# Shaping a minibinder for an antirepressor protein

The starting design is a 78-residue minibinder that lays two helices against its target, an antirepressor protein C-terminal domain-containing protein from Gammaproteobacteria.

Starting design: MSLEEMLRMVEKAEGEVAKRINALERIYKALQASSENTKRLEEQAQRAAYILVLIDLKLDNIAQELKKRIRKERGEPQ

Target: MNAPQRPQPPRVLGQRYTLQEAAALLGTGRNTLCKRLRELGMLDASNVATRPHTSTGRLVVELKAYENPGLGAERPYGKTLVTERGLLYIANRLNIRIQREAANDG

The two are predicted to dock like this:
């Protein structure tokens, strides 16, 4: 009658987070997270993910255009996203518990 | 076996785990594009990938410890 569901393991494929979302899941602010990731060598000075961590799939760099590139007035820039495996890696390296308490939506 | 040899073995294992997770990511995306009757396979891929991620974290912990010991043997800063 009341057998509660077991917690399911994290879904590690297909999930990507912004740095702000990843910071929230780690219980910290975006700027603090970015500083820690730069100290770990995961981000460069411009907060773009470094190649060892994009190669392993922990971080992803999306090329974004601030404006349409038709006239060459604006160049693409790299926006760093954190995958779920990246989030687990970061939590492990920083010894932080991931906060997944969004269950109030059901 | 030297600490350096151990580190190389761990790093090679990490590389192999990363390759398999990346392959599962590609399979997962292909399954999502093929919308019907694939949910069980997607869940199996998720479970396999999660196990590989747990292994990857343990390998990285070992690699970080080996790097610390190597730097201490060389007298290098952390």
């Amino acid at each position: 009658m009341n057998a509660p569901q077991r917690p399911q393991p994290p879904r590690v494929l297909g999930q990507r987070y912004t740095l702000q979302e990843a910071a929230a899941l780690l219980g910290t602010g975006r700027n603090t997270l970015c500083k820690r990731l730069r100290e770990l060598g995961m981000l460069d000075a411009s907060n773009v993910a470094t190649r060892p961590h994009t190669s392993t799939g922990r971080l992803v760099v999306e090329l974004k255009a601030y404006e349409n590139p038709g006239l060459g007035a604006e160049r693409p820039y790299g926006k760093t996203l954190v995958t779920e495996r990246g989030l687990l890696y970061i939590a492990n390296r920083l010894n932080i518990r991931i906060q997944r308490e969004a269950a109030n939506d059901g | 076996m030297s600490l350096e040899e151990m580190l190389r073995m761990v790093e090679k294992a990490e590389g192999e785990v990363a390759k398999r997770i990346n392959a599962l990511e590609r399979i997962y995306k292909a399954l999502q594009a093929s919308s019907e009757n694939t949910k069980r396979l997607e869940e199996q891929a998720q479970r396999a990938a999660y196990i590989l991620v747990l292994i990857d974290l343990k390998l990285d912990n070992i690699a970080q410890e080996l790097k610390k010991r190597i730097r201490k043997e060389r007298g290098e800063p952390q």

On the binder's first helix, A18, I21 and N22 meet target T56, R85 and S55, while L24, E25 and Y28 gather around L13 in a target loop. The second helix follows that loop with Q46, A49 and Y50, then crosses the target helix bearing R85, L88, Y89, N92 and R93.

All structures and outcomes here come from computation, so treat each effect on binding as a plausible estimate that has not been measured. Each step mutates the running best, initially the starting design, and is compared with it.

## 1. I21->R and L24->P

Are I21->R and L24->P together good or bad for binding? Bad, the prediction says, so the starting design stays.

Both positions lie in the first helix, where I21 rests against target R85 and L24 against target L13. The mutant cannot be placed reliably on the target, so its contacts are unknown. Arginine could repel R85, and proline, lacking a backbone NH, could disrupt the helix. Either or both may be responsible.

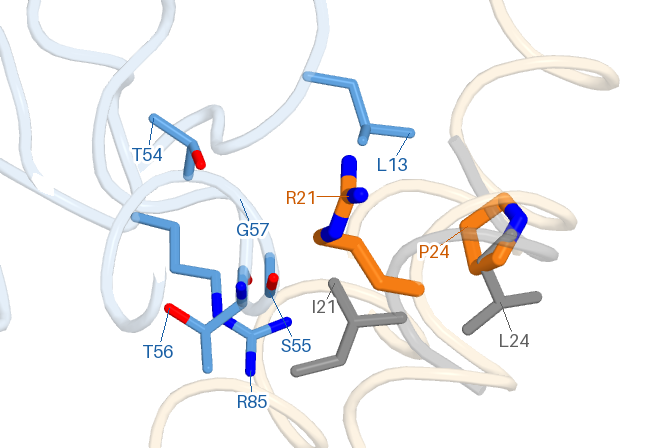
I21->R and L24->P near target L13, T56 and R85, with old side chains in gray, new ones in orange and target residues in blue. Each close-up shows one of several predicted models, with close polar atoms joined by dashes; the discussion ignores those that don't recur across predictions.

## 2. M9->I and L57->F

Do M9->I and L57->F compromise recognition of the target? No, predicted recognition improves, and both enter the running best.

Position 9, in the first helix, has no lasting target contact with either side chain. In the second helix, F57 lies against target L88, Y89 and N92, just as leucine does. Elsewhere, binder E14 gains a salt bridge to target R58, and binder R47 and A49 reach target P9 and V12. Binder N22 and N61 lose hydrogen bonds, and L24 eases off target L13. Because the mutations arrive together, neither can take the credit.

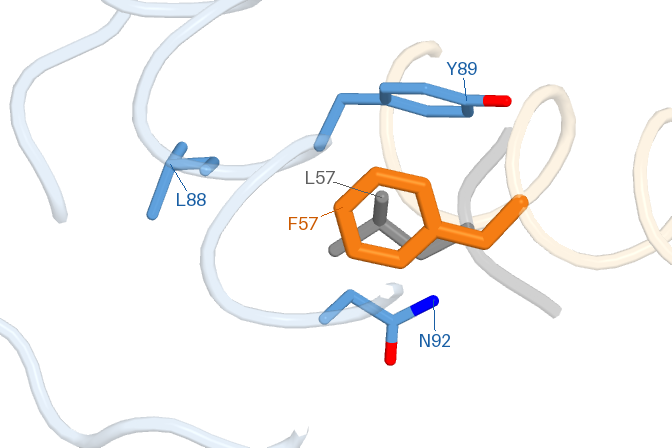
L57->F beside target L88, Y89 and N92.

## 3. D56->E

Does D56->E impair binding to the target? Yes, modelled binding is impaired, and the mutation is dropped.

In the running best, D56 on the second helix forms a salt bridge with target R58. Glutamate, one carbon longer, pairs with target R85 instead. Binder L24 regains target L13, but binder Y50 and F57 lose target L88, and binder R47 loses target P9. The longer acid may unsettle packing along its helix even though the charge is unchanged.

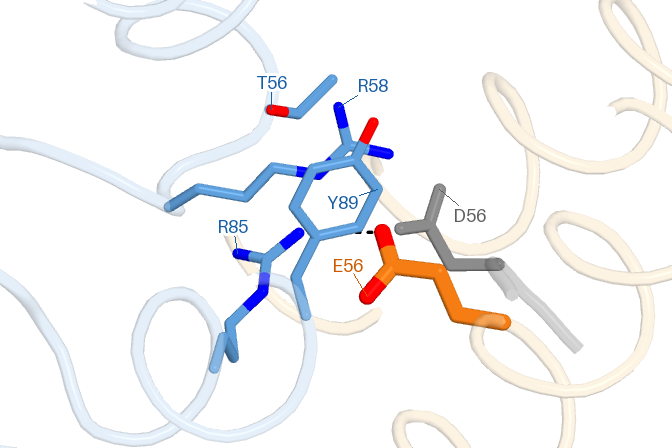
D56->E among target T56, R58, R85 and Y89.

## 4. D60->W

Is D60->W good or bad for binding? Very bad, by prediction, so aspartate stays.

On the second helix, D60 sits against target Y89, hydrogen-bonds to it and forms a salt bridge with target R93. Tryptophan touches target R58 and Y89 but makes neither polar interaction. A bulky, uncharged ring appears to be a poor substitute for an acid beside these polar groups.

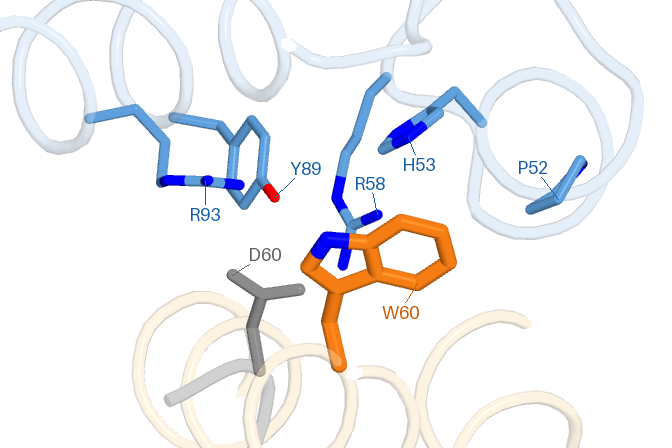
D60->W with target R58, Y89 and R93 nearby.

## 5. A18->E and D56->E

Do A18->E and D56->E compromise recognition? Yes, computed recognition suffers severely, and neither is kept.

Beforehand, A18 on the first helix nestles against target T56, and binder D56 pairs with target R58. Afterwards, no dependable arrangement of the complex emerges. D56->E is unfavorable alone, and the larger setback here suggests that A18->E adds harm, perhaps by forcing a long, charged side chain into a space suited to a methyl group.

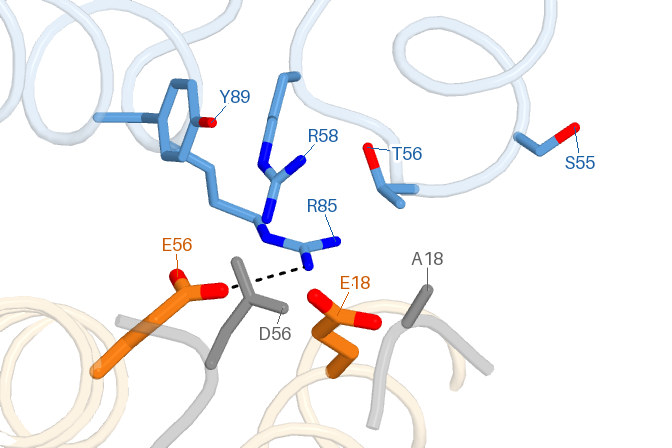
A18->E and D56->E near target S55, T56, R58 and R85.

## 6. R8->K

Does R8->K impair binding? Yes, binding is expected to weaken, so the running best keeps arginine.

Neither side chain at this first-helix position holds a contact with the target, and both are positively charged. Elsewhere, binder E14 loses its salt bridge to target R58, and binder A49 loses touch with target V12. Any effect seems indirect, and the contacts do not show how it arises.

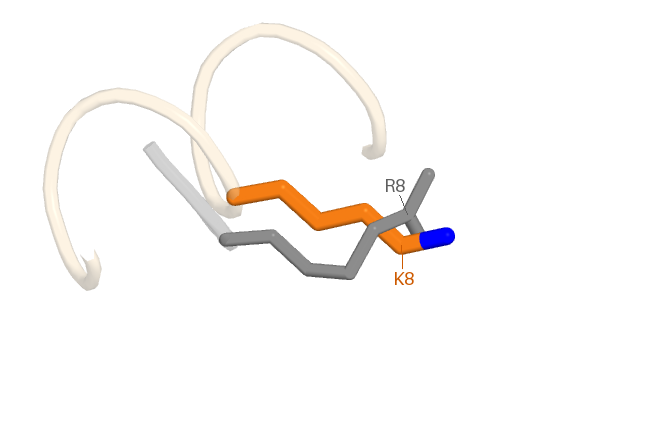
R8->K, with no target residue close enough to be drawn.

## 7. D56->S

Is D56->S good or bad for binding? Good, according to the prediction, and S56 joins the running best.

Serine gives up the salt bridge to target R58 and only grazes that residue, while binder A49 loses contact with target V12. These losses do not explain the gain. Taken with the glutamate result, it suggests that this second-helix site prefers a small, neutral side chain, possibly because stripping water from an acid costs more than its salt bridge repays.

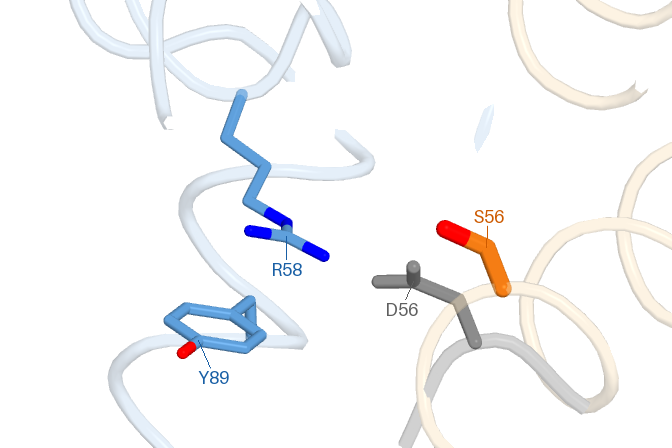
D56->S beside target R58 and Y89.

## 8. V53->L

Does V53->L compromise recognition of the target? No, predicted recognition is essentially unaffected, and valine stays.

V53, on the second helix, touches target V12. Leucine keeps that contact and extends to target R85 and L88, while binder A49 regains V12. There seems to be room for a larger aliphatic side chain, but little reward for filling it.

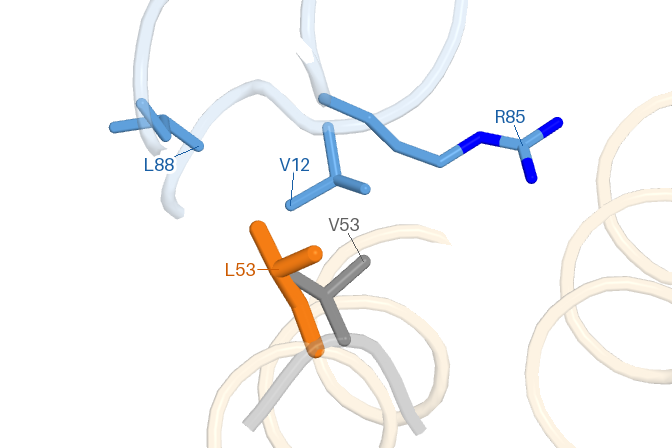
V53->L facing target V12, R85 and L88.

## 9. F57->L

Does F57->L impair binding? No, it greatly improves predicted binding, and leucine returns to the running best alongside I9 and S56.

Both side chains lie against target L88, Y89 and N92. With leucine, binder N22 recovers its hydrogen bond to the target S55 backbone, binder N61 recovers its bond to target N92, and binder V53 reaches target L88. Binder E14 loses its salt bridge, and binder R47 leaves both target P9 and the similarly charged target R6.

The smaller leucine may let the helices seat better. The gain in step 2 could therefore come from M9->I, although the preference at position 57 might also depend on having serine next door.

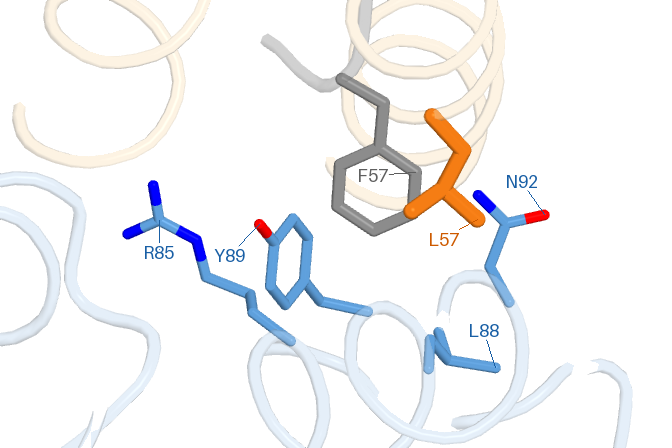
F57->L among target R85, L88, Y89 and N92.

## 10. N22->K and V53->F

Is pairing N22->K with V53->F good or bad for binding? Bad, as computed, and both are set aside.

On the first helix, N22 hydrogen-bonds to target R85 and the S55 backbone. Lysine bonds to the backbone of target T54 and S55, but no longer to R85. On the second helix, F53 adds target R85 and Y89 to valine's contacts, while binder L57 loses target L88. Binder E14 and D60 gain polar contacts. The ring may crowd L57, or lysine may sit poorly near an arginine; this step cannot separate the two.

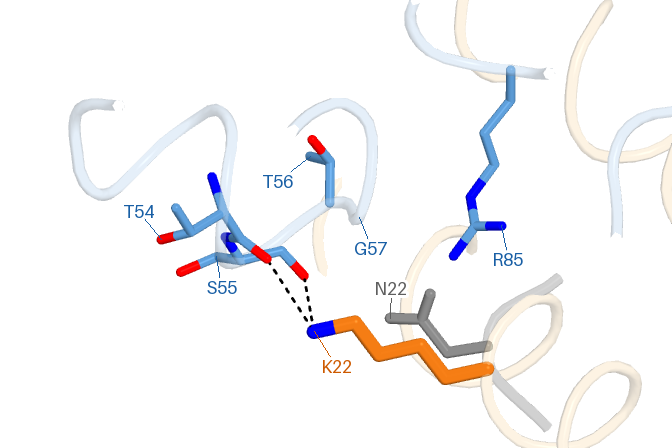
N22->K near target T54, S55 and R85.

## 11. L24->Y

Does L24->Y compromise recognition? No, modelled recognition is about the same, and the running best keeps leucine.

L24, on the first helix, now only brushes target L13. Tyrosine makes fuller contact with it, and binder E25 gains a hydrogen bond to the target G14 backbone. Other binder residues already surround L13, which may be why more coverage adds little.

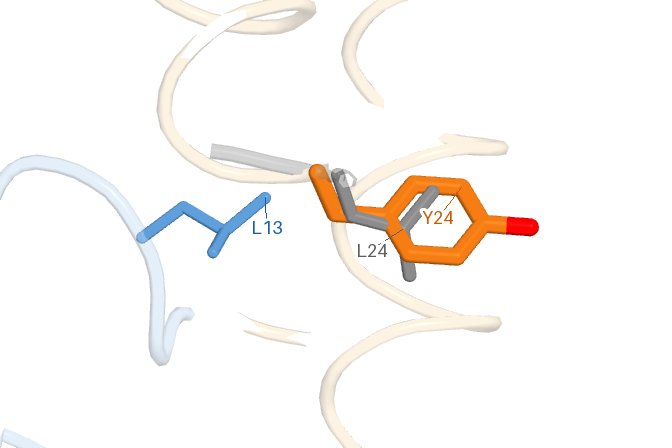
L24->Y beside target L13.

## 12. L24->F

Does L24->F impair binding to the target? No, predicted binding is left intact, but with no gain the mutation is not adopted.

Like tyrosine, phenylalanine turns a glancing contact with target L13 into a fuller one, and binder E25 again bonds to target G14. Binder V53 loses target L88. The matching outcomes suggest that neither the ring nor tyrosine's hydroxyl matters much here.

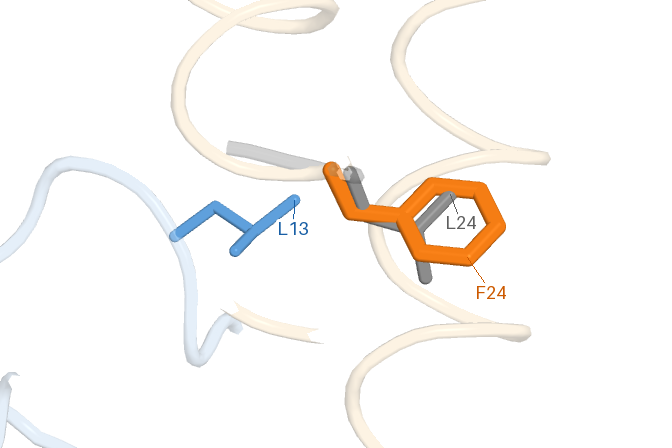
L24->F next to target L13.

## 13. Y28->M

Is Y28->M good or bad for binding? Neither, in the prediction, and tyrosine remains.

Both side chains reach from the first helix to target L13, and no other contact changes. A flexible, nonpolar chain apparently covers this leucine about as well as an aromatic ring does.

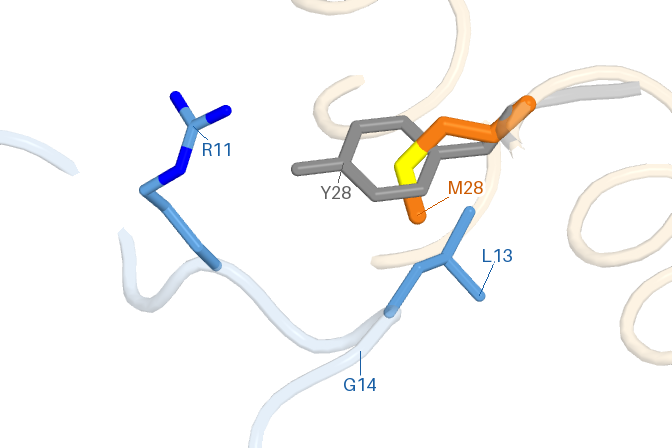
Y28->M near target R11, L13 and G14.

## 14. D60->E

Does D60->E compromise recognition of the target? No, recognition is expected to hold steady, and aspartate is retained.

In the running best, D60 simply rests against target Y89. Glutamate adds a hydrogen bond to Y89, lies along target R93 and forms a salt bridge with it. Binder E14 also pairs with target R58. Such bonds compete with water, which may limit their value. Unlike tryptophan, either acid seems to suit this site.

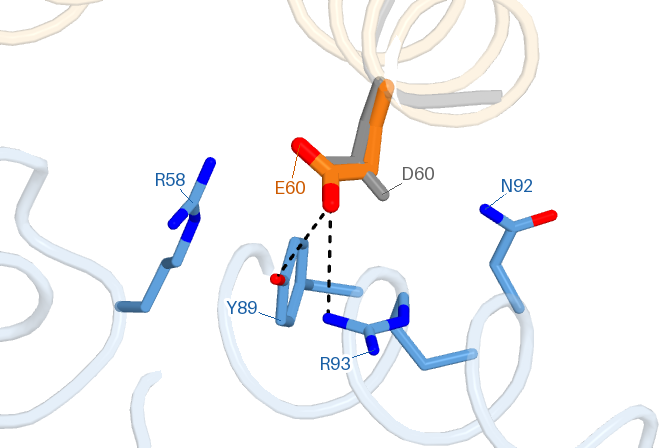
D60->E among target R58, Y89, N92 and R93.

## 15. V53->A

Does V53->A impair binding? No, computed binding is about level, and the running best is unchanged.

Valine contacts target V12 and L88, which alanine hardly reaches. Meanwhile the first helix engages the target loop more: binder L24 meets L13, and binder E25 and Y28 hydrogen-bond to the target's G14 backbone and R11, respectively. These gains may offset the lost packing, or position 53 may simply contribute little.

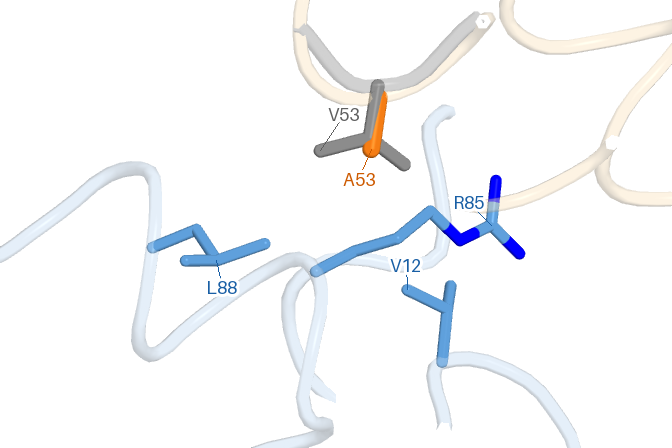
V53->A opposite target V12, R85 and L88.

## 16. A49->L

Is A49->L good or bad for binding? Very bad, the prediction indicates, so alanine stays.

A49, on the second helix, sits against target L13, whereas leucine meets target V12 instead. Binder Q46 loses target R11, binder N22 loses its hydrogen bond to target S55, and binder K29 moves away from the like charge of target R16. Changes across both helices suggest that the larger side chain wedges the binder out of its close fit with the loop.

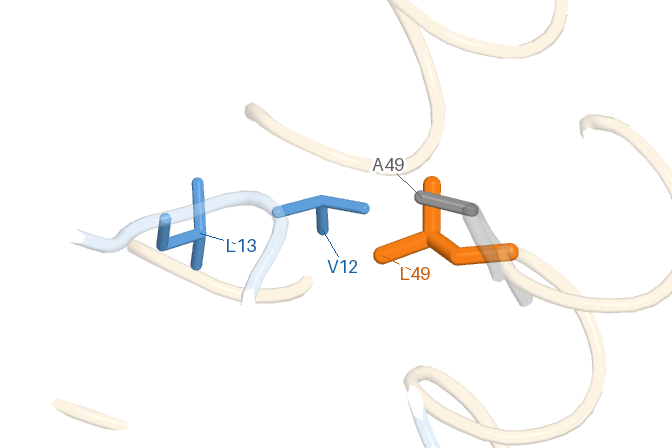
A49->L beside target V12 and L13.

## The resulting design

The best design overall is the one from step 9. It differs from the start by M9->I and D56->S, is predicted to bind far better, and has a confidently modelled interface.

Final design: MSLEEMLRIVEKAEGEVAKRINALERIYKALQASSENTKRLEEQAQRAAYILVLISLKLDNIAQELKKRIRKERGEPQ

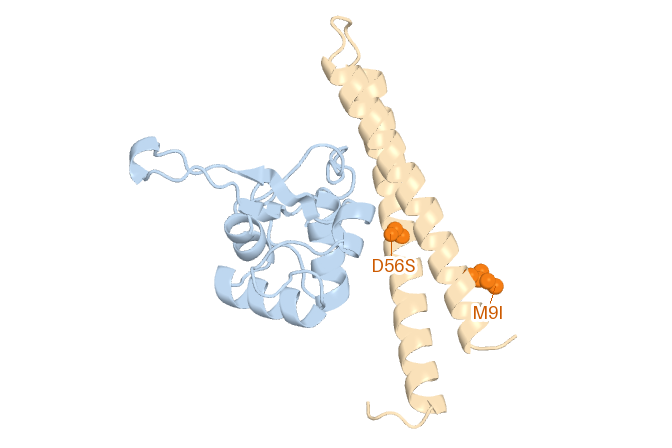
The whole final complex, with the target in pale blue, the binder in pale orange and the side chains changed by M9->I and D56->S as orange spheres.

## What this target wants from a binder

The predictions favor a close fit around the target loop from P9 to L13. Binder Q46 hydrogen-bonds to its backbone, Y50 covers P9, P10 and V12, and E25, Y28 and A49 enclose L13. Position 49 appears to need a small side chain, while 28 accepts methionine and 24 accepts aromatic rings. Q46 and Y50 are never mutated, so their roles rest on contacts alone.

Against the target helix from R85 to R93, the predictions favor binder leucine over phenylalanine at 57, at least with serine at 56, and either acid at 60. Binder position 56 does better with serine than with an acid, and 53 tolerates alanine, valine or leucine. Binder N22 and N61 supply hydrogen bonds, and A18 and I21 add nonpolar contact. Binder I9 is carried along without a clear interface role.

They disfavor leucine at binder position 49, tryptophan at 60, glutamate at 56 and, for unclear reasons, lysine at 8. Charged residues at 18, 21 and 22, proline at 24 and phenylalanine at 53 are suspect, though each is seen only in a double mutant. Overall, the predictions favor side chains that let both helices settle closely, and extra contacts alone do not ensure a gain.